Designing a minibinder against a FAS1-like dehydratase domain

Our target is a FAS1-like dehydratase domain-containing protein, and the sequence here may be just one domain of it. The site combines exposed strands, a neighbouring helical surface and several loops.

Target sequence: MPAATAPVIDRLKSRIGVDGPSVTATVEAGHLKRFAEAIGDRNPRWASEVPPTFLVALAPSSVHVAEAEEYGKGWLNGGNRFEYVAPVTVGDHVTATGRIADVYEKPGSTGALLFIIFETDYVNQRGELVARLRGTMIRR

Starting binder, 83 residues: MLEYGISENPDDPSPIETREEVEKVLKSGYVVLVVKLDGEIIAVGKVPKELLESDDFESSLIIQVLLAMAILRKRYGIELSKL

This is the structural model for those sequences.
Amino acid sequence: MPAATAPVIDRLKSRIGVDGPSVTATVEAGHLKRFAEAIGDRNPRWASEVPPTFLVALAPSSVHVAEAEEYGKGWLNGGNRFEYVAPVTVGDHVTATGRIADVYEKPGSTGALLFIIFETDYVNQRGELVARLRGTMIRR
Amino acid sequence: MLEYGISENPDDPSPIETREEVEKVLKSGYVVLVVKLDGEIIAVGKVPKELLESDDFESSLIIQVLLAMAILRKRYGIELSKL
């Protein structure tokens, strides 16, 4: 483990592949209804089946990045990739586990820009992977 | 597979890769949202930068994803049941 005085980028890189705390939540019909209404989708299958992206709202990632203040004050979402492996329905217990997948700098005239790639695996109560999220966050 | 990313140029949806590019996009008040389905670009459009900004690493992602899906559904007619 790098010391607390090591450069921020090295401390973040040491976390690559290290699972953060898991979060478990149950898919509830009321939550699905509110989500479907918010996105304006009236397909009756959303009464019991999870629509795309719902799992992000259900079980938010618990990966924290506190070490990035020297690169900037805020975050910009650089994009997300959602892989749906198996259907998820009302009553399922979904466990989300997140991790840093990569960390790197990009040059700039006023200092380096920090990119953090994170991954979240969503696993159901039977131990089956149901979805994977891969995202990019840019510290600015 | 559903993905979205950002680019500063709607005619060339290359990823933003430098601080200067990020600052340019944020100064304009818009980011270019590029949406892909199975590797193909299916939508490109400007959205307010606030959609993709947050003070917290994790707390804005839910709102950003929700709004992106609403945009996909409403503006571009993408049928979510086909994803």

The binder lays its first strand alongside target residues L76 to E83. Its first helix sits near target L113, and its second runs from target W75 and F118 across to I39 and D41. All structures and binding outcomes here are computational estimates, and none has been measured. Each design is made from the best one so far, called the parent, and every change names a binder residue.

What does V65F do in the second helix? Predicted binding is essentially unchanged, so valine stays. Valine rests against target T53 and F82, whereas phenylalanine meets T53 and V56. Binder Q64 gains a hydrogen bond to target N80, but binder R73 loses its salt bridge to target D41. The larger ring seems to trade contacts without a net gain.

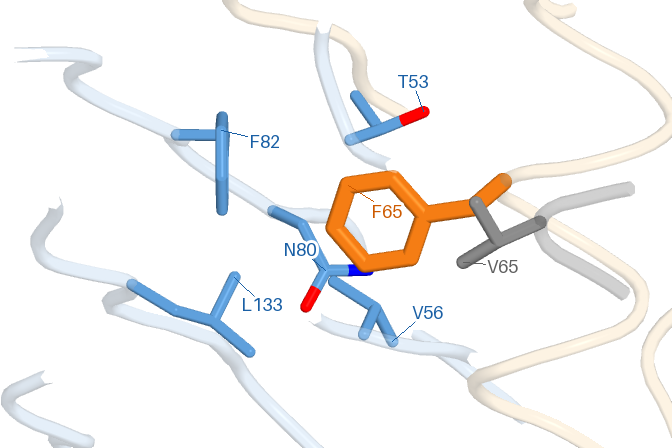
V65F beside target T53, V56 and F82, with the old side chain in gray, the new one in orange and target residues in blue. The close-ups each come from a single predicted structure, whose polar contacts are dashed; a bond that most other predictions lack is treated as absent in the text.

How about I16P, in the loop before the first helix? Predicted binding is improved, and this design becomes the parent. Both residues only graze target F115, with proline also brushing I138. Elsewhere, binder I6 gains a backbone hydrogen bond with target G78, and binder S60 bonds to the backbone of target N77. Proline restricts backbone motion, so it may help by shaping the loop.

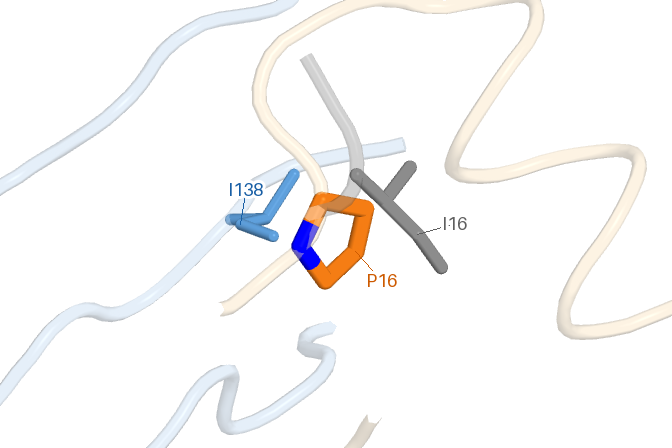
I16P near target I138.

What happens with S60Y, in the second helix? Predicted binding is greatly reduced. Serine fits against target W75 and M137 and bonds to the N77 backbone. Tyrosine meets target V56 instead, the binder shifts, and its backbone bond with target G78 disappears. The likely reading is that this spot has too little room for a ring.

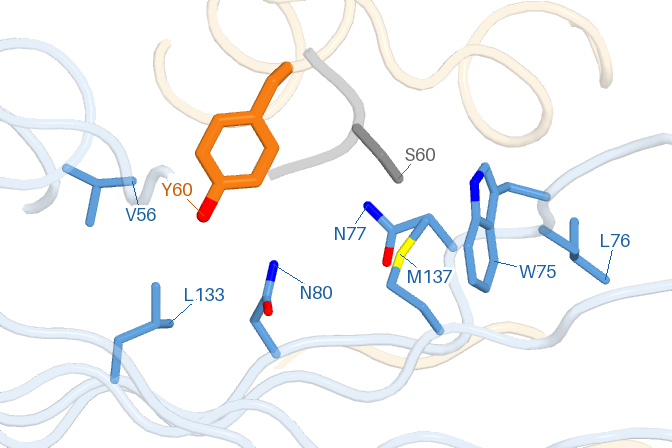
S60Y with target V56, W75, N77 and M137.

And I6Y, on the first strand? It reduces predicted binding. Tyrosine still touches target L76 and G78 and adds N77, but isoleucine's backbone hydrogen bond with G78 is gone. Extra side-chain contact apparently does not repay poorer strand pairing.

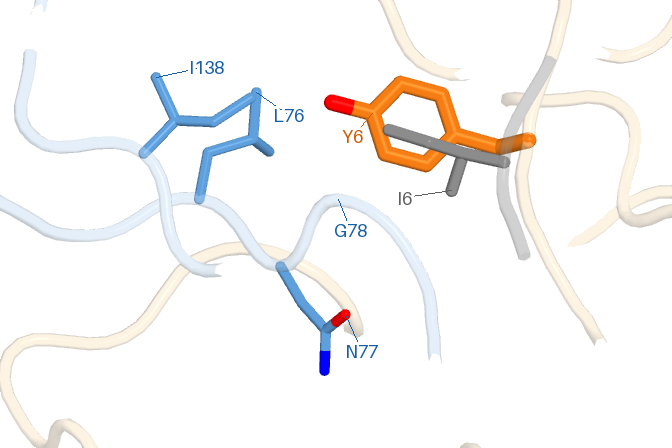
I6Y alongside target L76, N77 and G78.

Does T18S, just before the first helix, make a difference? Predicted binding stays about the same, and the parent is kept. Threonine skims target F115, while serine also comes near K106, P107 and L113. These contacts are all marginal, which may be why removing a methyl group matters little.

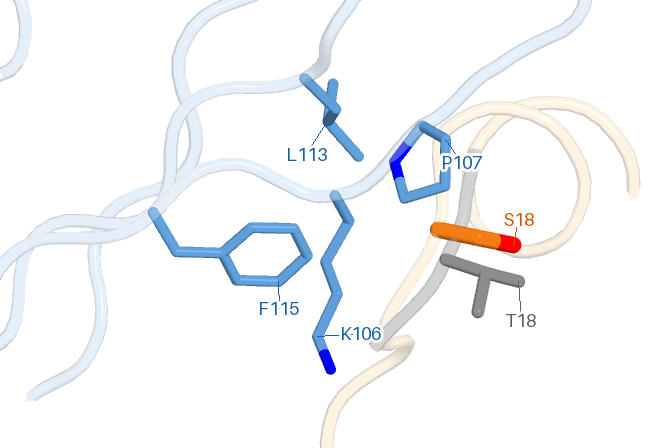
T18S near target K106, P107, L113 and F115.

What would you expect from M69Y, in the second helix? Predicted binding is sharply reduced. Tyrosine keeps methionine's contacts with target I39 and T53, adds F35, and forms hydrogen bonds to T53 and the P52 backbone. Binder S60 loses its bond to target N77, but the contacts hardly explain so large a drop. Perhaps a rigid, polar-tipped ring fits badly where flexible methionine can adapt.

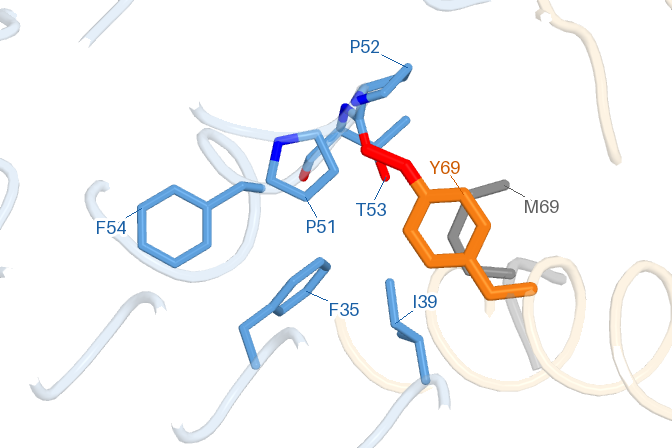
M69Y among target F35, I39, P52 and T53.

Where does F57P, early in that helix, leave us? With reduced predicted binding. Phenylalanine nestles among target W75, F118 and M137, while proline reaches only W75. Binder L61 also loses touch with target F118. Although the binder makes new hydrogen bonds to target N77, leaving this hydrophobic patch less covered probably costs more.

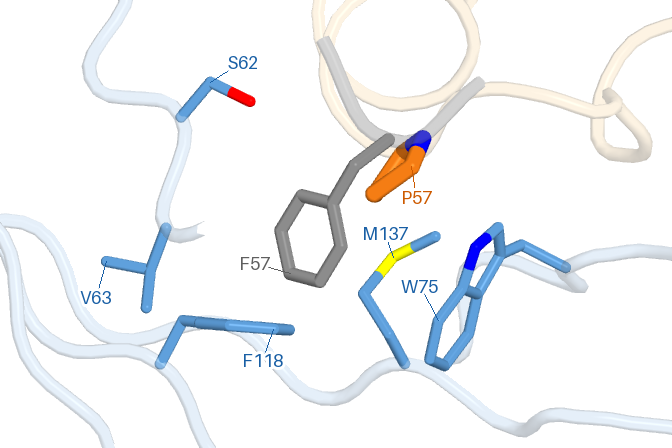
F57P with target W75, F118 and M137.

Back on the first strand, what about I6N? Predicted binding is reduced by a wide margin. Asparagine bonds to the backbone of target N77 but gives up isoleucine's packing against L76 and G78, along with the G78 backbone bond. Tyrosine also loses that bond yet keeps the packing and suffers less, suggesting that both contribute.

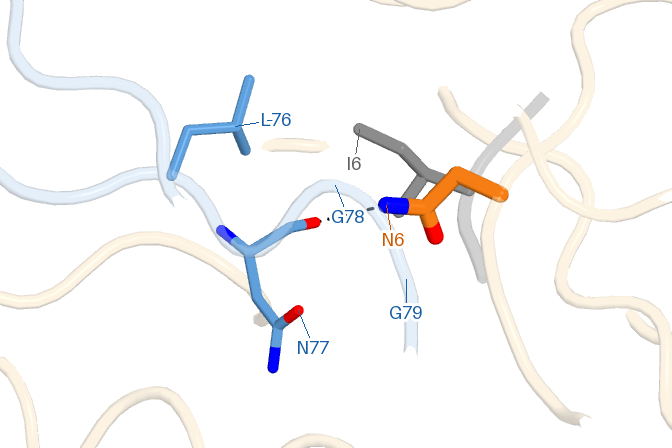
I6N alongside target L76, N77 and G78.

How does Y4Q fare on the same strand? Predicted binding is greatly reduced. Tyrosine lies against target N80 and hydrogen-bonds to it through both backbone and side chain. The glutamine design cannot be placed reliably on the target, so its contacts are unknown. We can only infer that tyrosine helps seat the strand.

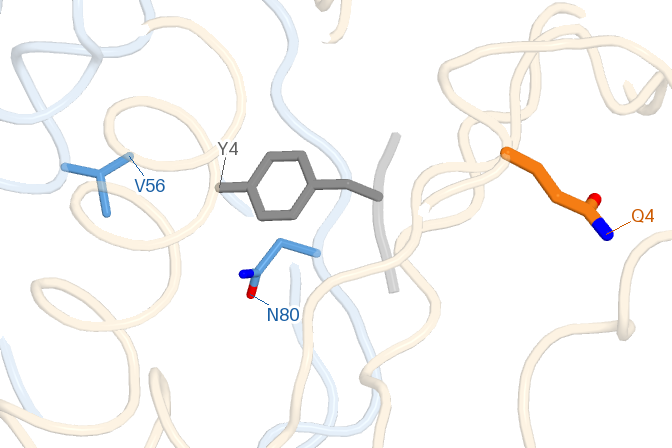
Y4Q near target V56 and N80, with the variant laid onto the parent's pose.

What follows from L80H/L83K, in the binder's tail? A large reduction in predicted binding. Binder L80 covers target I39, D41 and W46, whereas histidine scarcely reaches D41. Neither residue at binder position 83 holds a steady contact. The binder shifts and loses its backbone bond with target G78. Lost hydrophobic contact at position 80 is a plausible cause, but the two changes are not tested separately.

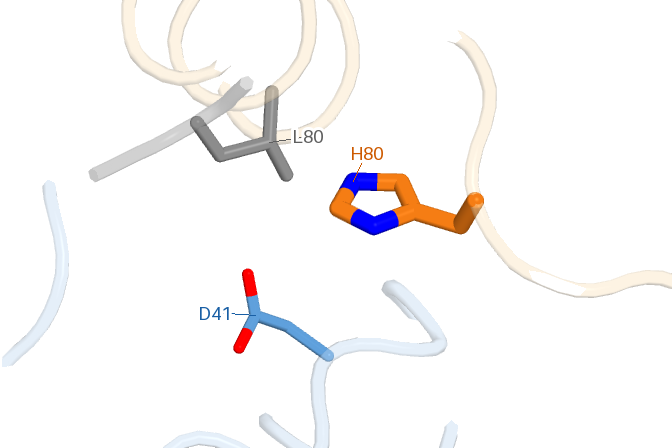
L80H near target D41, with the old binder laid onto the new pose.

What does E53Q do in the loop before the second helix? It improves predicted binding and is carried forward. Glutamate's salt bridge with target R140 becomes a hydrogen bond from neutral glutamine. Binder L26 loses contact with target L76, and binder S60 its bond to target N77, so the contacts offer no clear reason for the gain. Possibly, drawing a charge partly out of water costs more than this salt bridge returns.

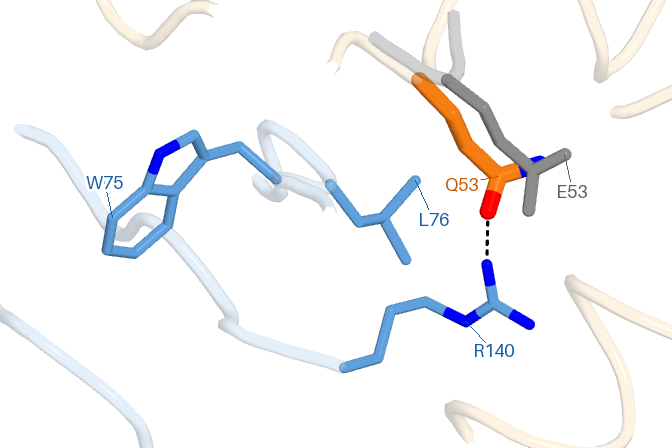
E53Q with target W75, L76 and R140.

Does M1K matter, at the very start of the chain? Yes, predicted binding is reduced. Methionine lies across target R81 and E83, while lysine makes only glancing contact with them and F82. You might expect lysine to pair with E83, but R81 carries a like charge, and nonpolar contact with these side chains seems to serve better.

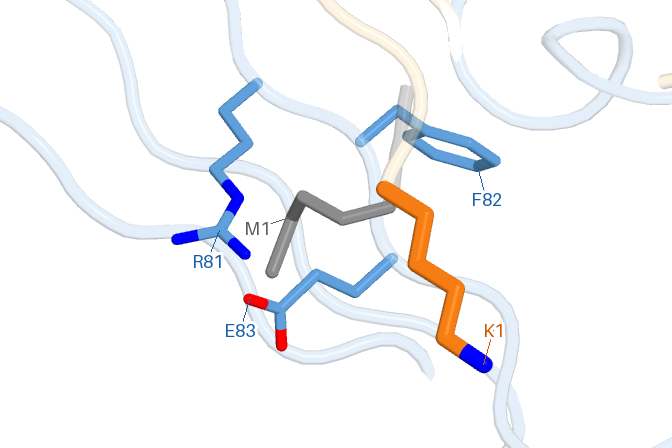
M1K beside target R81, F82 and E83.

What about E17K/E79D, in two separate loops? Predicted binding is improved, and both changes join the parent. Like glutamate, binder K17 only brushes target K106 and F115, now also Y104. Binder E79 sits close to the negative target D41, and the shorter aspartate has no steady contact. Binder R19 also gains a bond to the backbone of target P107. Relief of charge repulsion may contribute, though neither change can take the credit alone.

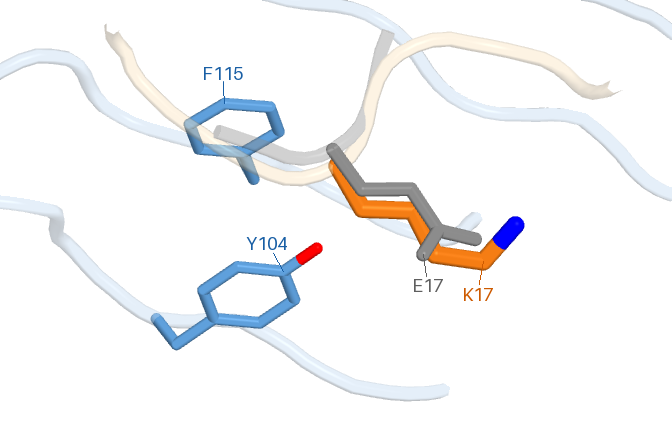
E17K near target Y104 and F115.

How does Q64A play out in the second helix? Predicted binding is reduced. Glutamine hydrogen-bonds to target N80 and to both the side chain and backbone of N77. Alanine still touches N77, but its methyl group cannot make those bonds, which probably accounts for the loss.

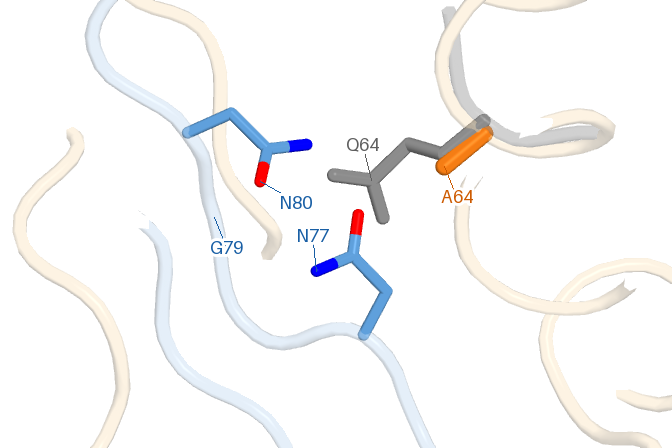
Q64A with target N77, G79 and N80.

What if an earlier change returns with a partner, as V65F/K74N? The pair reduces predicted binding. Phenylalanine adds target F35 and A57 to valine's current contacts, T53 and V56. Asparagine replaces lysine's packing against target I39 and G40 with a bond to the I39 backbone. Since V65F alone has little effect, suspicion falls on K74N, but that comparison uses a different parent and cannot settle it.

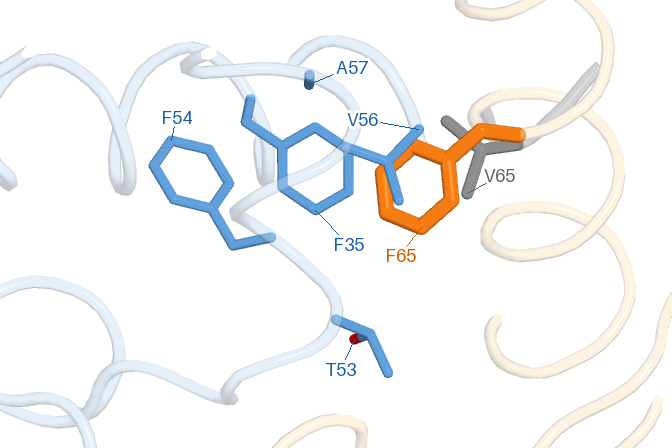
V65F among target F35, T53, V56 and A57.

And R19Y, in the first helix? Predicted binding is about unchanged, so arginine remains. Both side chains lean on target G108 and L113. Arginine bonds to the backbone of target P107 and G111, while tyrosine bonds to S109 and T110. This target loop appears to accept either arrangement.

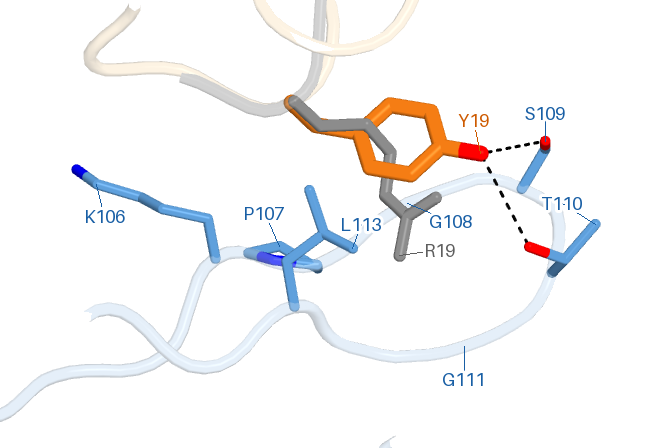
R19Y beside target P107 through G111 and L113.

What comes of M1G/D56W, at the chain's start and just before the second helix? Predicted binding is strongly reduced. Glycine abandons methionine's contacts with target R81 and E83 and merely grazes F82. Tryptophan, like the aspartate it replaces, hardly engages target W75, and binder S60 and L61 both lose target M137. The result agrees with M1K, although either change could be responsible.

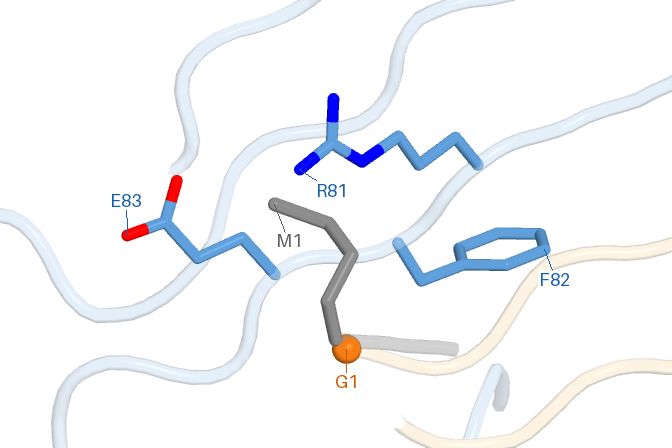
M1G beside target R81, F82 and E83.

What does Q53F bring? Predicted binding holds roughly level, and the parent keeps glutamine. Phenylalanine exchanges the hydrogen bond to target R140 for packing against R140 and L76. With two such different neutral residues performing alike, the advantage over glutamate may lie in removing the charge.

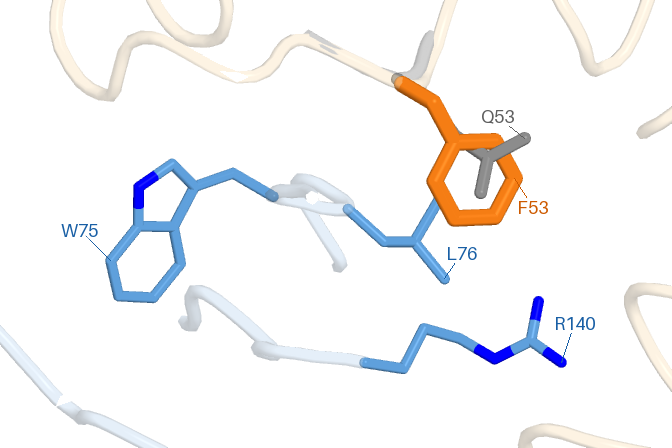
Q53F with target W75, L76 and R140.

The best design of the series is therefore I16P/E17K/E53Q/E79D. Its predicted binding is greatly improved over the start, and its interface is modelled with confidence.

Final binder: MLEYGISENPDDPSPPKTREEVEKVLKSGYVVLVVKLDGEIIAVGKVPKELLQSDDFESSLIIQVLLAMAILRKRYGIDLSKL

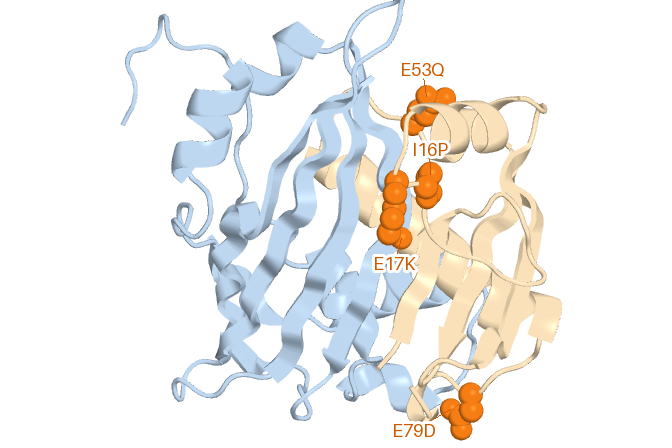
The final complex, with the target in pale blue, the binder in pale orange and side chains that differ from the start as orange spheres.

So what does this target want from a binder? The predictions favor a strand paired with the backbone of target G78, N80 and F82, with aromatic Y4, branched hydrophobic I6 and a preceding M1 on the binder. Along the binder's second helix, they favor aromatic F57 against target W75, F118 and M137, a small residue at 60, hydrogen-bonding Q64 facing target N77 and N80, and flexible, nonpolar M69 against target I39 and T53. In the binder's loops, they favor proline at 16, a neutral residue at 53, and K17 together with D79. Binder positions 18, 19 and 65 show some latitude, while the case for keeping K74 and L80 rests on paired changes.

The predictions argue against tyrosine at binder positions 6, 60 and 69, against polar replacements at 1, 4 and 6, and against giving up side-chain reach at 57 or 64. Above all, they favor preserving strand pairing and hydrophobic fit over simply adding contacts.